The starting design is a nanobody (VHH) that sits against the strands and adjoining loops of the tRNA-binding domain of methionine--tRNA ligase from Xanthomonas axonopodis pv. citri.

Target sequence: DFAKLDLRIGKVLACEFVEGSDKLLRFELDAGELGTRQIFSGIRASYREPETLVGRSVVFIANLAPRKMRFGISEGMILSAGFDGGALALLDADSGAQPGMPVR

Starting nanobody sequence: EVQLVESGGGLVQAGGSLRLSCAASGFTFDLYSDGWYRQAPGKQRVVVASINADGRKMYPDSVKGRFTISRDNAKNTVYLQMNSLKPEDTAVYYCAKRAIDYDRRVHWGQGTQVTVSS

Folding the sequences together gives this model.
């Protein structure tokens, strides 16, 4: 068994293409009491206008070990839905969601 | 043991500037994410600047171009330069510091009041 996942709401403060990568977007999330989080996500093919994601609430895994990547440190994983080989969709949150809110 | 102390708040006229400082002690890691937050009465505490472990800075649109976060690692101090202040910037300002680890614990200062008069 893996450790219990800590799922949280993060509000997108910034989202941009990663120079030198054809797969990654860089997110900066407001995670409330958890502070801000930088997360690299491989959903670039599905979100070709990343600036439109700013202000959106997403669901992320907050208790993963930091990953040192060539492009910087990634501090979580943003959840998306999708079938193998298909387009990915981020999960939206209802209007009551706030940064850092636990997801159960 | 871990402490963050904010200073530099006060009363300032609209259009003026203030520089906030956040002196940190008791931290044992080499990599941190630092931020400044503010909380107006009756409102949630919201981020107004961050600088991550990679040195990337982020500002929400409401303060972009007016606020600048900086970090002096030799002095264990994080700064917020606030220019062109507006009455809506009135709030208690908090610094926050988080080590890059599994712990996810964010350390908060006690806050410093900034009041911008019209």

Residues are numbered sequentially along each chain, not by an antibody scheme, and belong to the binder unless marked as the target's. CDR2 lies across the strands around target E28, T36 and Q38, while CDR3 reaches the loops around target P66 and E75. Framework residues Q44 and V47 extend the interface. All structures and changes in binding described here are computed, and none has been checked by experiment.

The first variant, R56T in CDR2, is predicted to weaken binding greatly. R56 rests against target R26 despite their shared positive charge, whereas the threonine variant cannot be placed reliably. Arginines can stack their flat ends, so the packing may outweigh the repulsion.

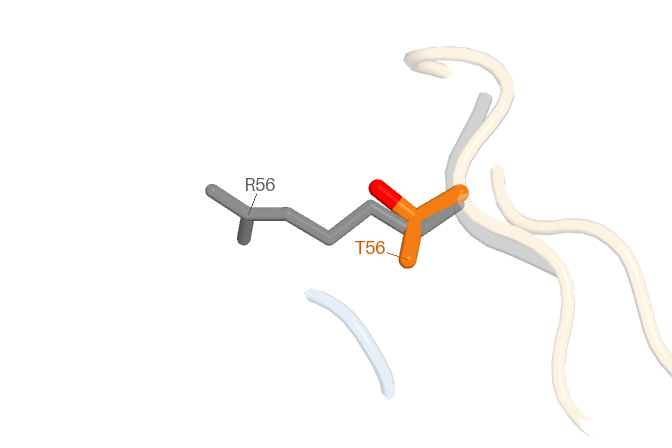
R56T, with the old binder laid onto the new pose, the old side chain gray and the new one orange; target residues, blue in close-ups, are too distant to draw here. Here and below, any dashes link polar atoms that lie close in one sampled model; some don't hold up in repeat predictions, and the text doesn't count them.

Combining D34T in CDR1 with Y102E in CDR3 is expected to reduce affinity sharply. In the starting design, D34 has no consistent partner and Y102 lies against target L64 and A65. The variant's pose is uncertain, and this pair alone cannot show which mutation is responsible.

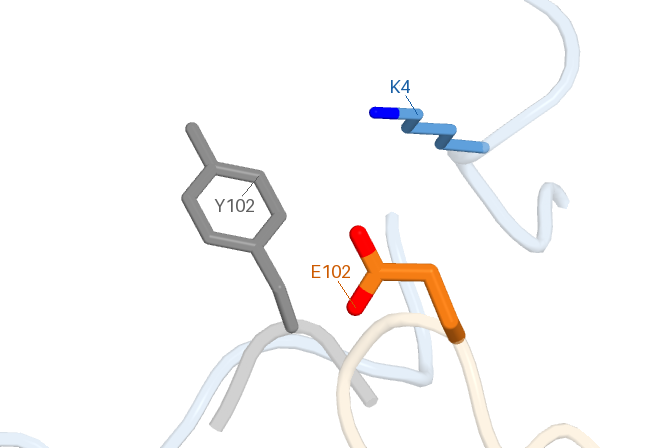
Y102E and target K4, with the old binder laid onto the new pose.

The CDR2 pair S50L and N52Q is predicted to be highly damaging. Before mutation, S50 touches target T36 and N52 hydrogen-bonds to target Q38. Both replacements are larger and may crowd the strands, although no dependable pose is available to show this.

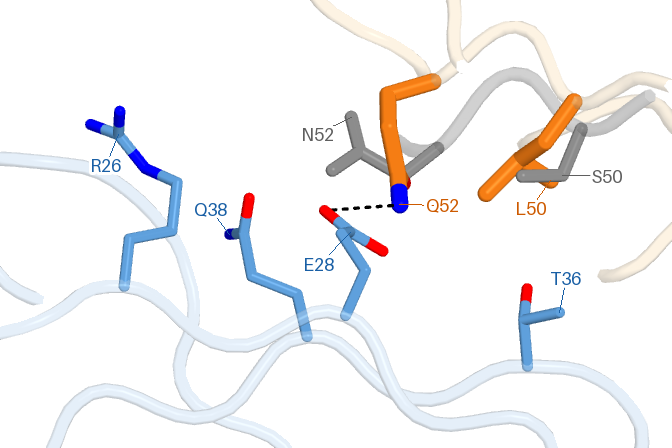
S50L and N52Q with target R26, E28, T36 and Q38.

With S50Q and the CDR3 mutation D101W, predicted binding is greatly reduced. The pair enlarges both the serine beside target T36 and an aspartate that only grazes target P66. The resulting complex is too uncertain to assign new contacts.

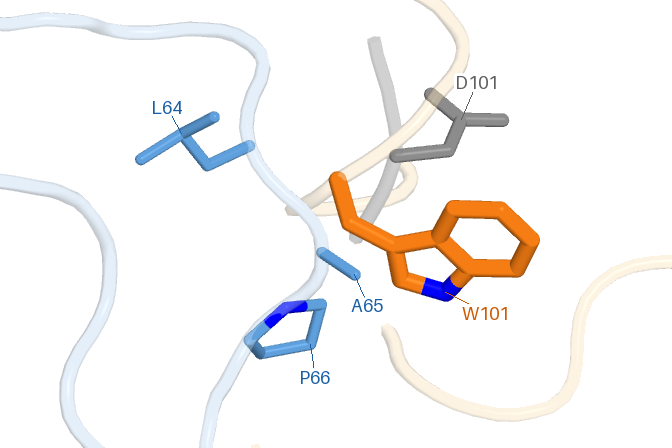
D101W and target L64, A65 and P66, with the old binder laid onto the new pose.

Y102E alone is predicted to be tolerated, without a gain, and the starting design remains the running best. Glutamate keeps the contact with target A65 but loses target L64, whose backbone now accepts a hydrogen bond from R104. The ring thus seems dispensable, which points to D34T, alone or in combination, as the source of the earlier loss.

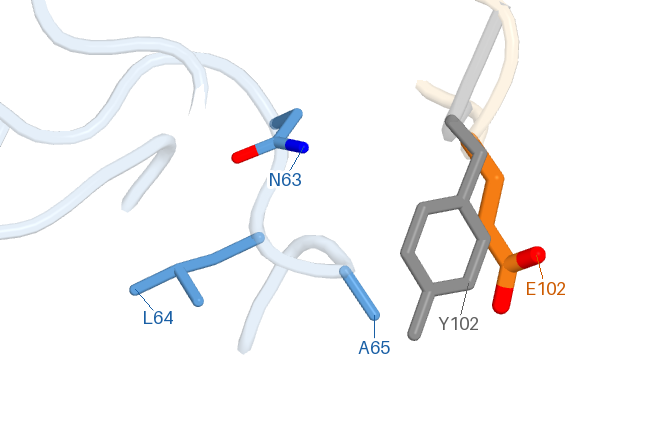
Y102E with target N63, L64 and A65.

In CDR3, I100F is predicted to impair binding. Isoleucine fits against target P66, I73 and E75, while phenylalanine loses the proline. New hydrogen bonds from Y37 and R104 to the target backbone do not compensate, suggesting that a rigid ring suits this site poorly.

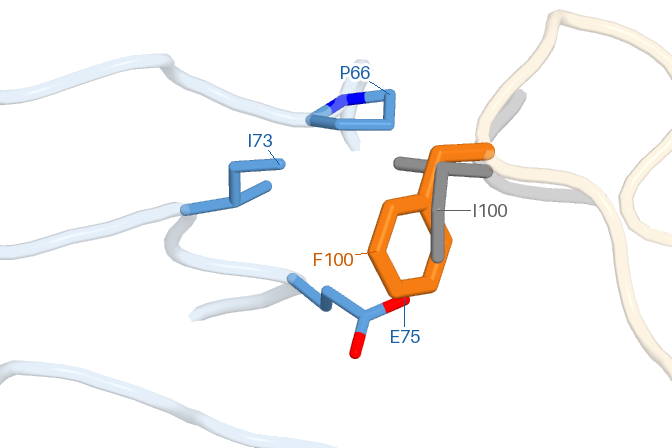
I100F with target P66, I73 and E75.

Together, D103P and R104H in CDR3 are expected to enhance affinity, and this variant becomes the running best. D103 has no stable contact, whereas the backbone of P103 hydrogen-bonds to target R37. R104 forms a salt bridge with target D6 but lies near the positive charges of target R8 and R37. H104 instead hydrogen-bonds to target D6 and nestles against target L34, A62 and N63. A mostly neutral histidine may relieve repulsion and proline may stiffen the loop, but their effects cannot be separated.

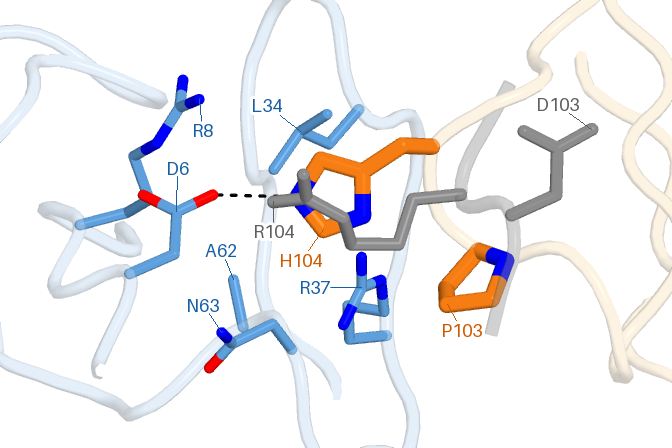
D103P and R104H with target D6, R8, L34, R37, A62 and N63.

Adding K57P in CDR2 and I100V leaves predicted binding essentially unchanged, so the pair is not kept. Neither residue at position 57 engages the target steadily. Valine retains target P66 and trades target I73 for E75. Elsewhere, R45 gains a salt bridge with target E33 while P103 and H104 lose hydrogen bonds, changes that may offset each other.

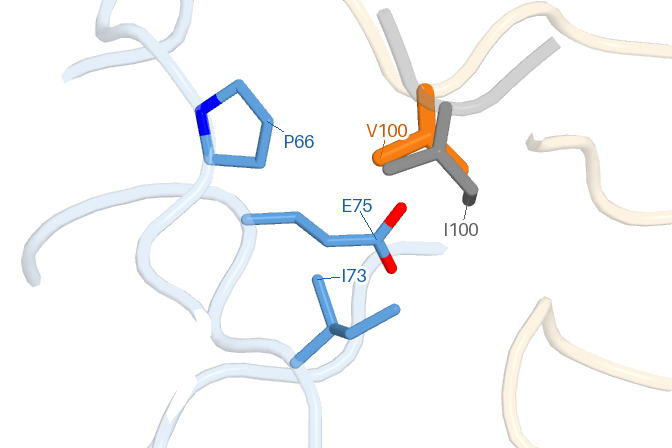
I100V with target P66, I73 and E75.

The CDR1 mutation L31W is predicted to weaken binding. Leucine and tryptophan both touch target I73, so the extra bulk finds no new partner. V47 parts from target T36 and M58 from target E28, but other contacts form, leaving the cause unclear.

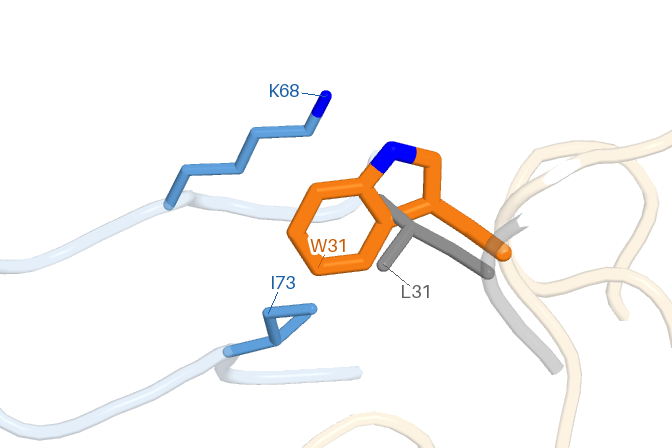
L31W with target K68 and I73.

S50N is predicted to impair binding severely. In the running best, serine only brushes target E28 and T36, yet the asparagine variant has no reliable placement. Every variant that enlarges this residue fares similarly, and this single mutation suggests that there is room only for a small side chain.

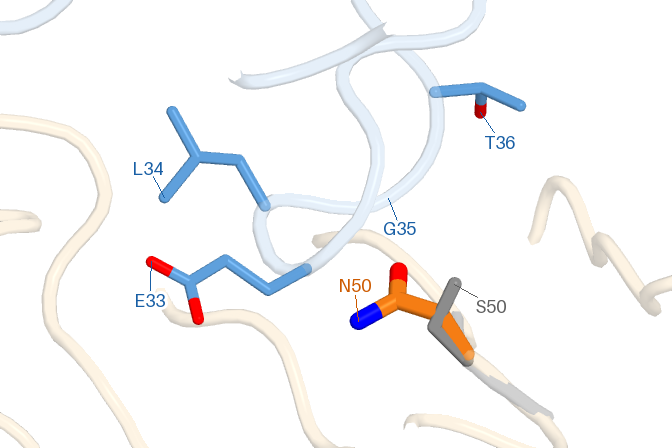
S50N and target E33, L34, G35 and T36, with the old binder laid onto the new pose.

For D54E in CDR2, predicted binding is reduced. Glutamate preserves the hydrogen bonds to target Q38 and the backbone of target I73, but gives up contact with target G72. Since the charge is the same, the extra methylene probably spoils a close fit.

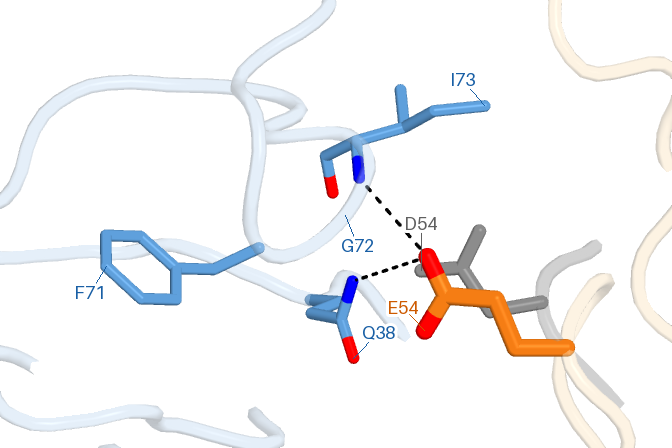
D54E with target Q38, F71, G72 and I73.

On its own, D101W is expected to reduce affinity. Tryptophan turns a glancing contact with target P66 into fuller packing, but D54 loses its hydrogen bond to target Q38 and its contact with target G72. The local gain appears to come at the expense of CDR2.

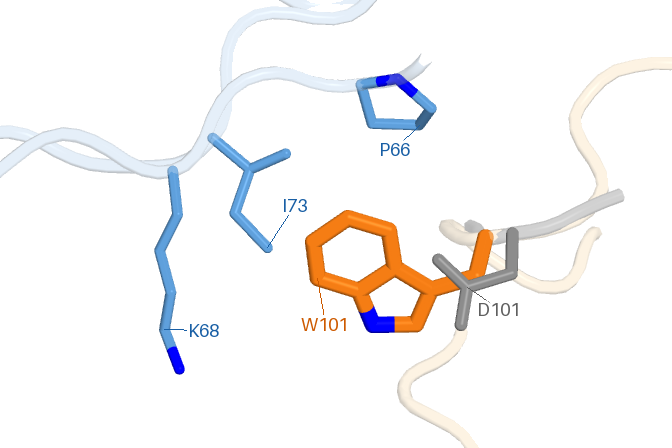
D101W with target P66, K68 and I73.

The CDR3 combination of P103W and V106A is predicted to be damaging. Tryptophan meets target N63 but lacks proline's backbone hydrogen bond to target R37, and alanine scarcely reaches target L34, on which valine rests. I100 also separates from target P66. Either altered loop shape or lost hydrophobic contact could be responsible.

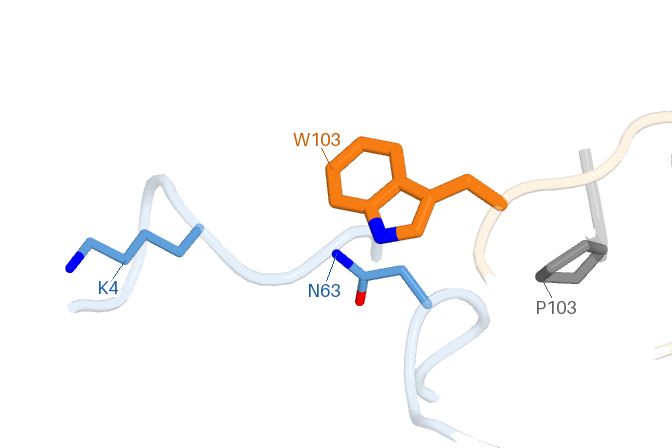
P103W and target K4 and N63, with the old binder laid onto the new pose.

M58A in CDR2 is predicted to improve binding slightly and joins the running best. Like methionine, alanine contacts target L13 and E28. N52 gains a hydrogen bond to target E28, S50 settles on target T36 and R45 pairs with target E33, although P103 and H104 lose their hydrogen bonds to target R37 and D6. The shorter side chain may let CDR2 sit closer to the strands.

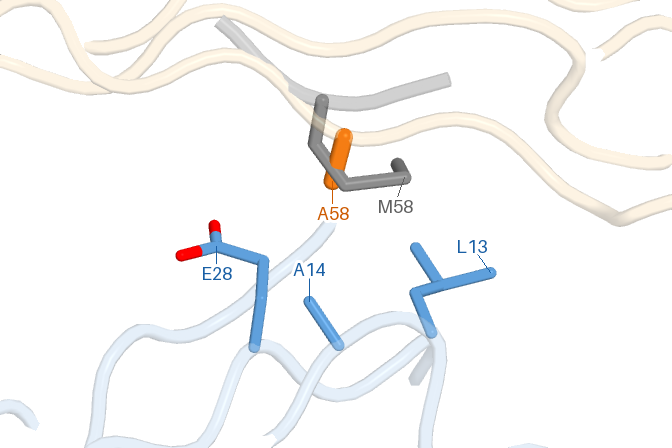
M58A with target L13, A14 and E28.

On this background, I100V is predicted to strengthen binding and is carried forward. Valine stays against target P66 and I73 and drops isoleucine's contact with target E75, perhaps sparing that charged group a nonpolar neighbour. This would fit the unchanged outcome with K57P, where valine touches target E75 rather than I73, though the difference could stem from either K57P or M58A.

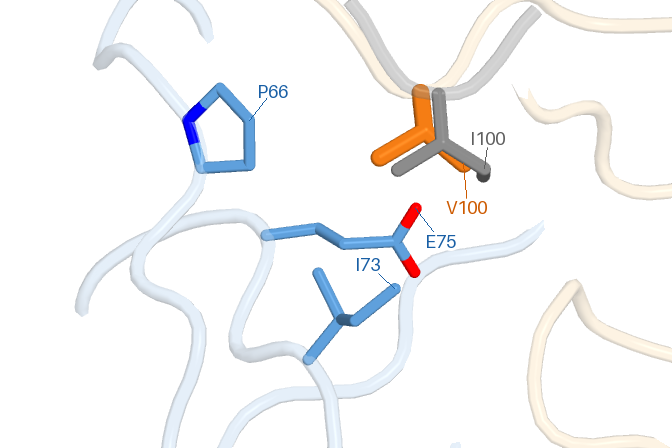
I100V with target P66, I73 and E75.

With V100M, predicted binding is reduced. Methionine leaves target P66 and I73 for target E75, and both R45 and W108 lose contact with target E33. As with phenylalanine, a longer side chain seems unable to stay seated against the proline.

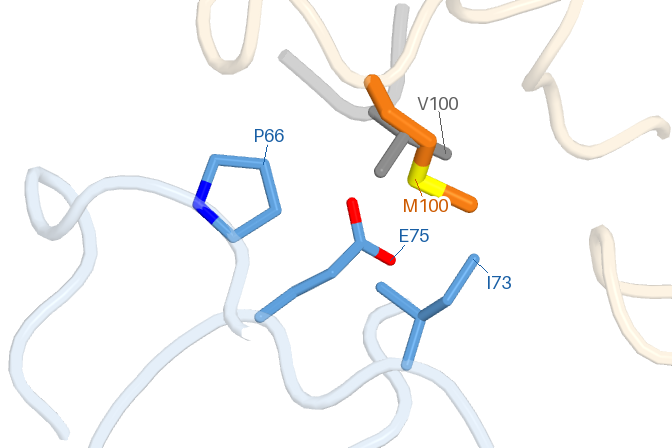
V100M with target P66, I73 and E75.

S33V in CDR1 is expected to leave affinity about the same and is not retained. Serine skims target T36, and valine makes only marginal contact with target T36 and E75. Changes elsewhere may balance, as H104 gains a hydrogen bond to target E75 while Q44 loses its bond to target Q98.

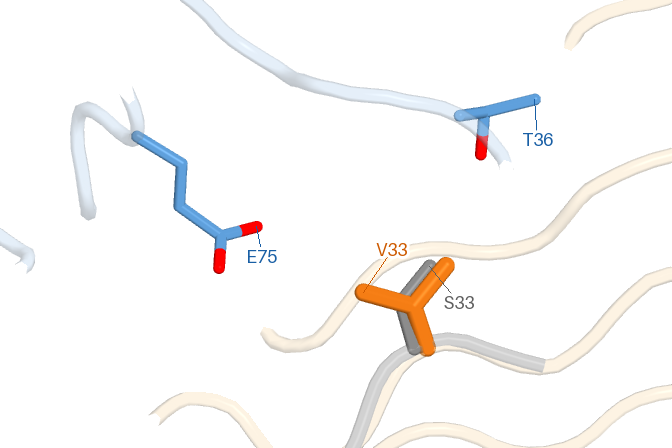
S33V with target T36 and E75.

The best design overall carries M58A, I100V, D103P and R104H. It is predicted to bind far better than the starting design, and its interface is modelled with confidence.

Final nanobody sequence: EVQLVESGGGLVQAGGSLRLSCAASGFTFDLYSDGWYRQAPGKQRVVVASINADGRKAYPDSVKGRFTISRDNAKNTVYLQMNSLKPEDTAVYYCAKRAVDYPHRVHWGQGTQVTVSS

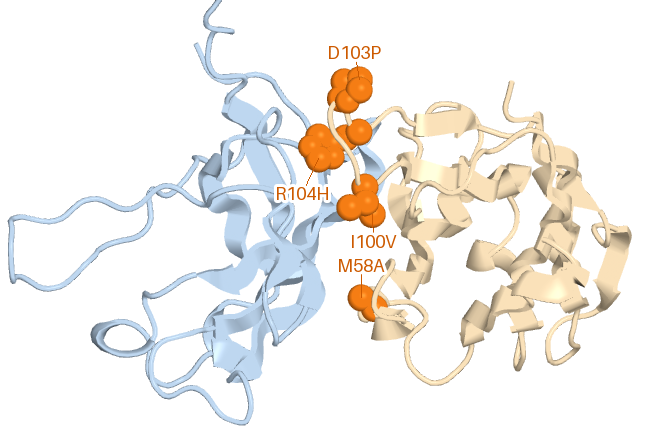
The final complex, with the target pale blue, the binder pale orange and the side chains of A58, V100, P103 and H104 as orange spheres.

Against this target, the predictions favor a CDR2 that lies close to the strands. This calls for a small serine at position 50, hydrogen bonds from N52 and the short acidic D54 to target Q38, arginine at 56 against target R26 and, by a slight margin, alanine at 58. In CDR3, they favor a compact, branched hydrophobic residue at 100 against target P66 and I73, and proline at 103 together with histidine at 104 near target R37. R98 supplies a salt bridge to target E75 and V106 covers target L34, while framework residues Q44, R45, V47 and W108 complete the interface, although none of these is mutated in isolation.

Positions 33 and 102 are predicted to tolerate valine and glutamate, respectively. The predictions argue against enlarging positions 50 or 54, replacing R56 with threonine, placing tryptophan at 31 or 101, or putting phenylalanine or methionine at 100. They also disfavor P103W with V106A, and suggest caution at D34 even though it has no steady partner on the target.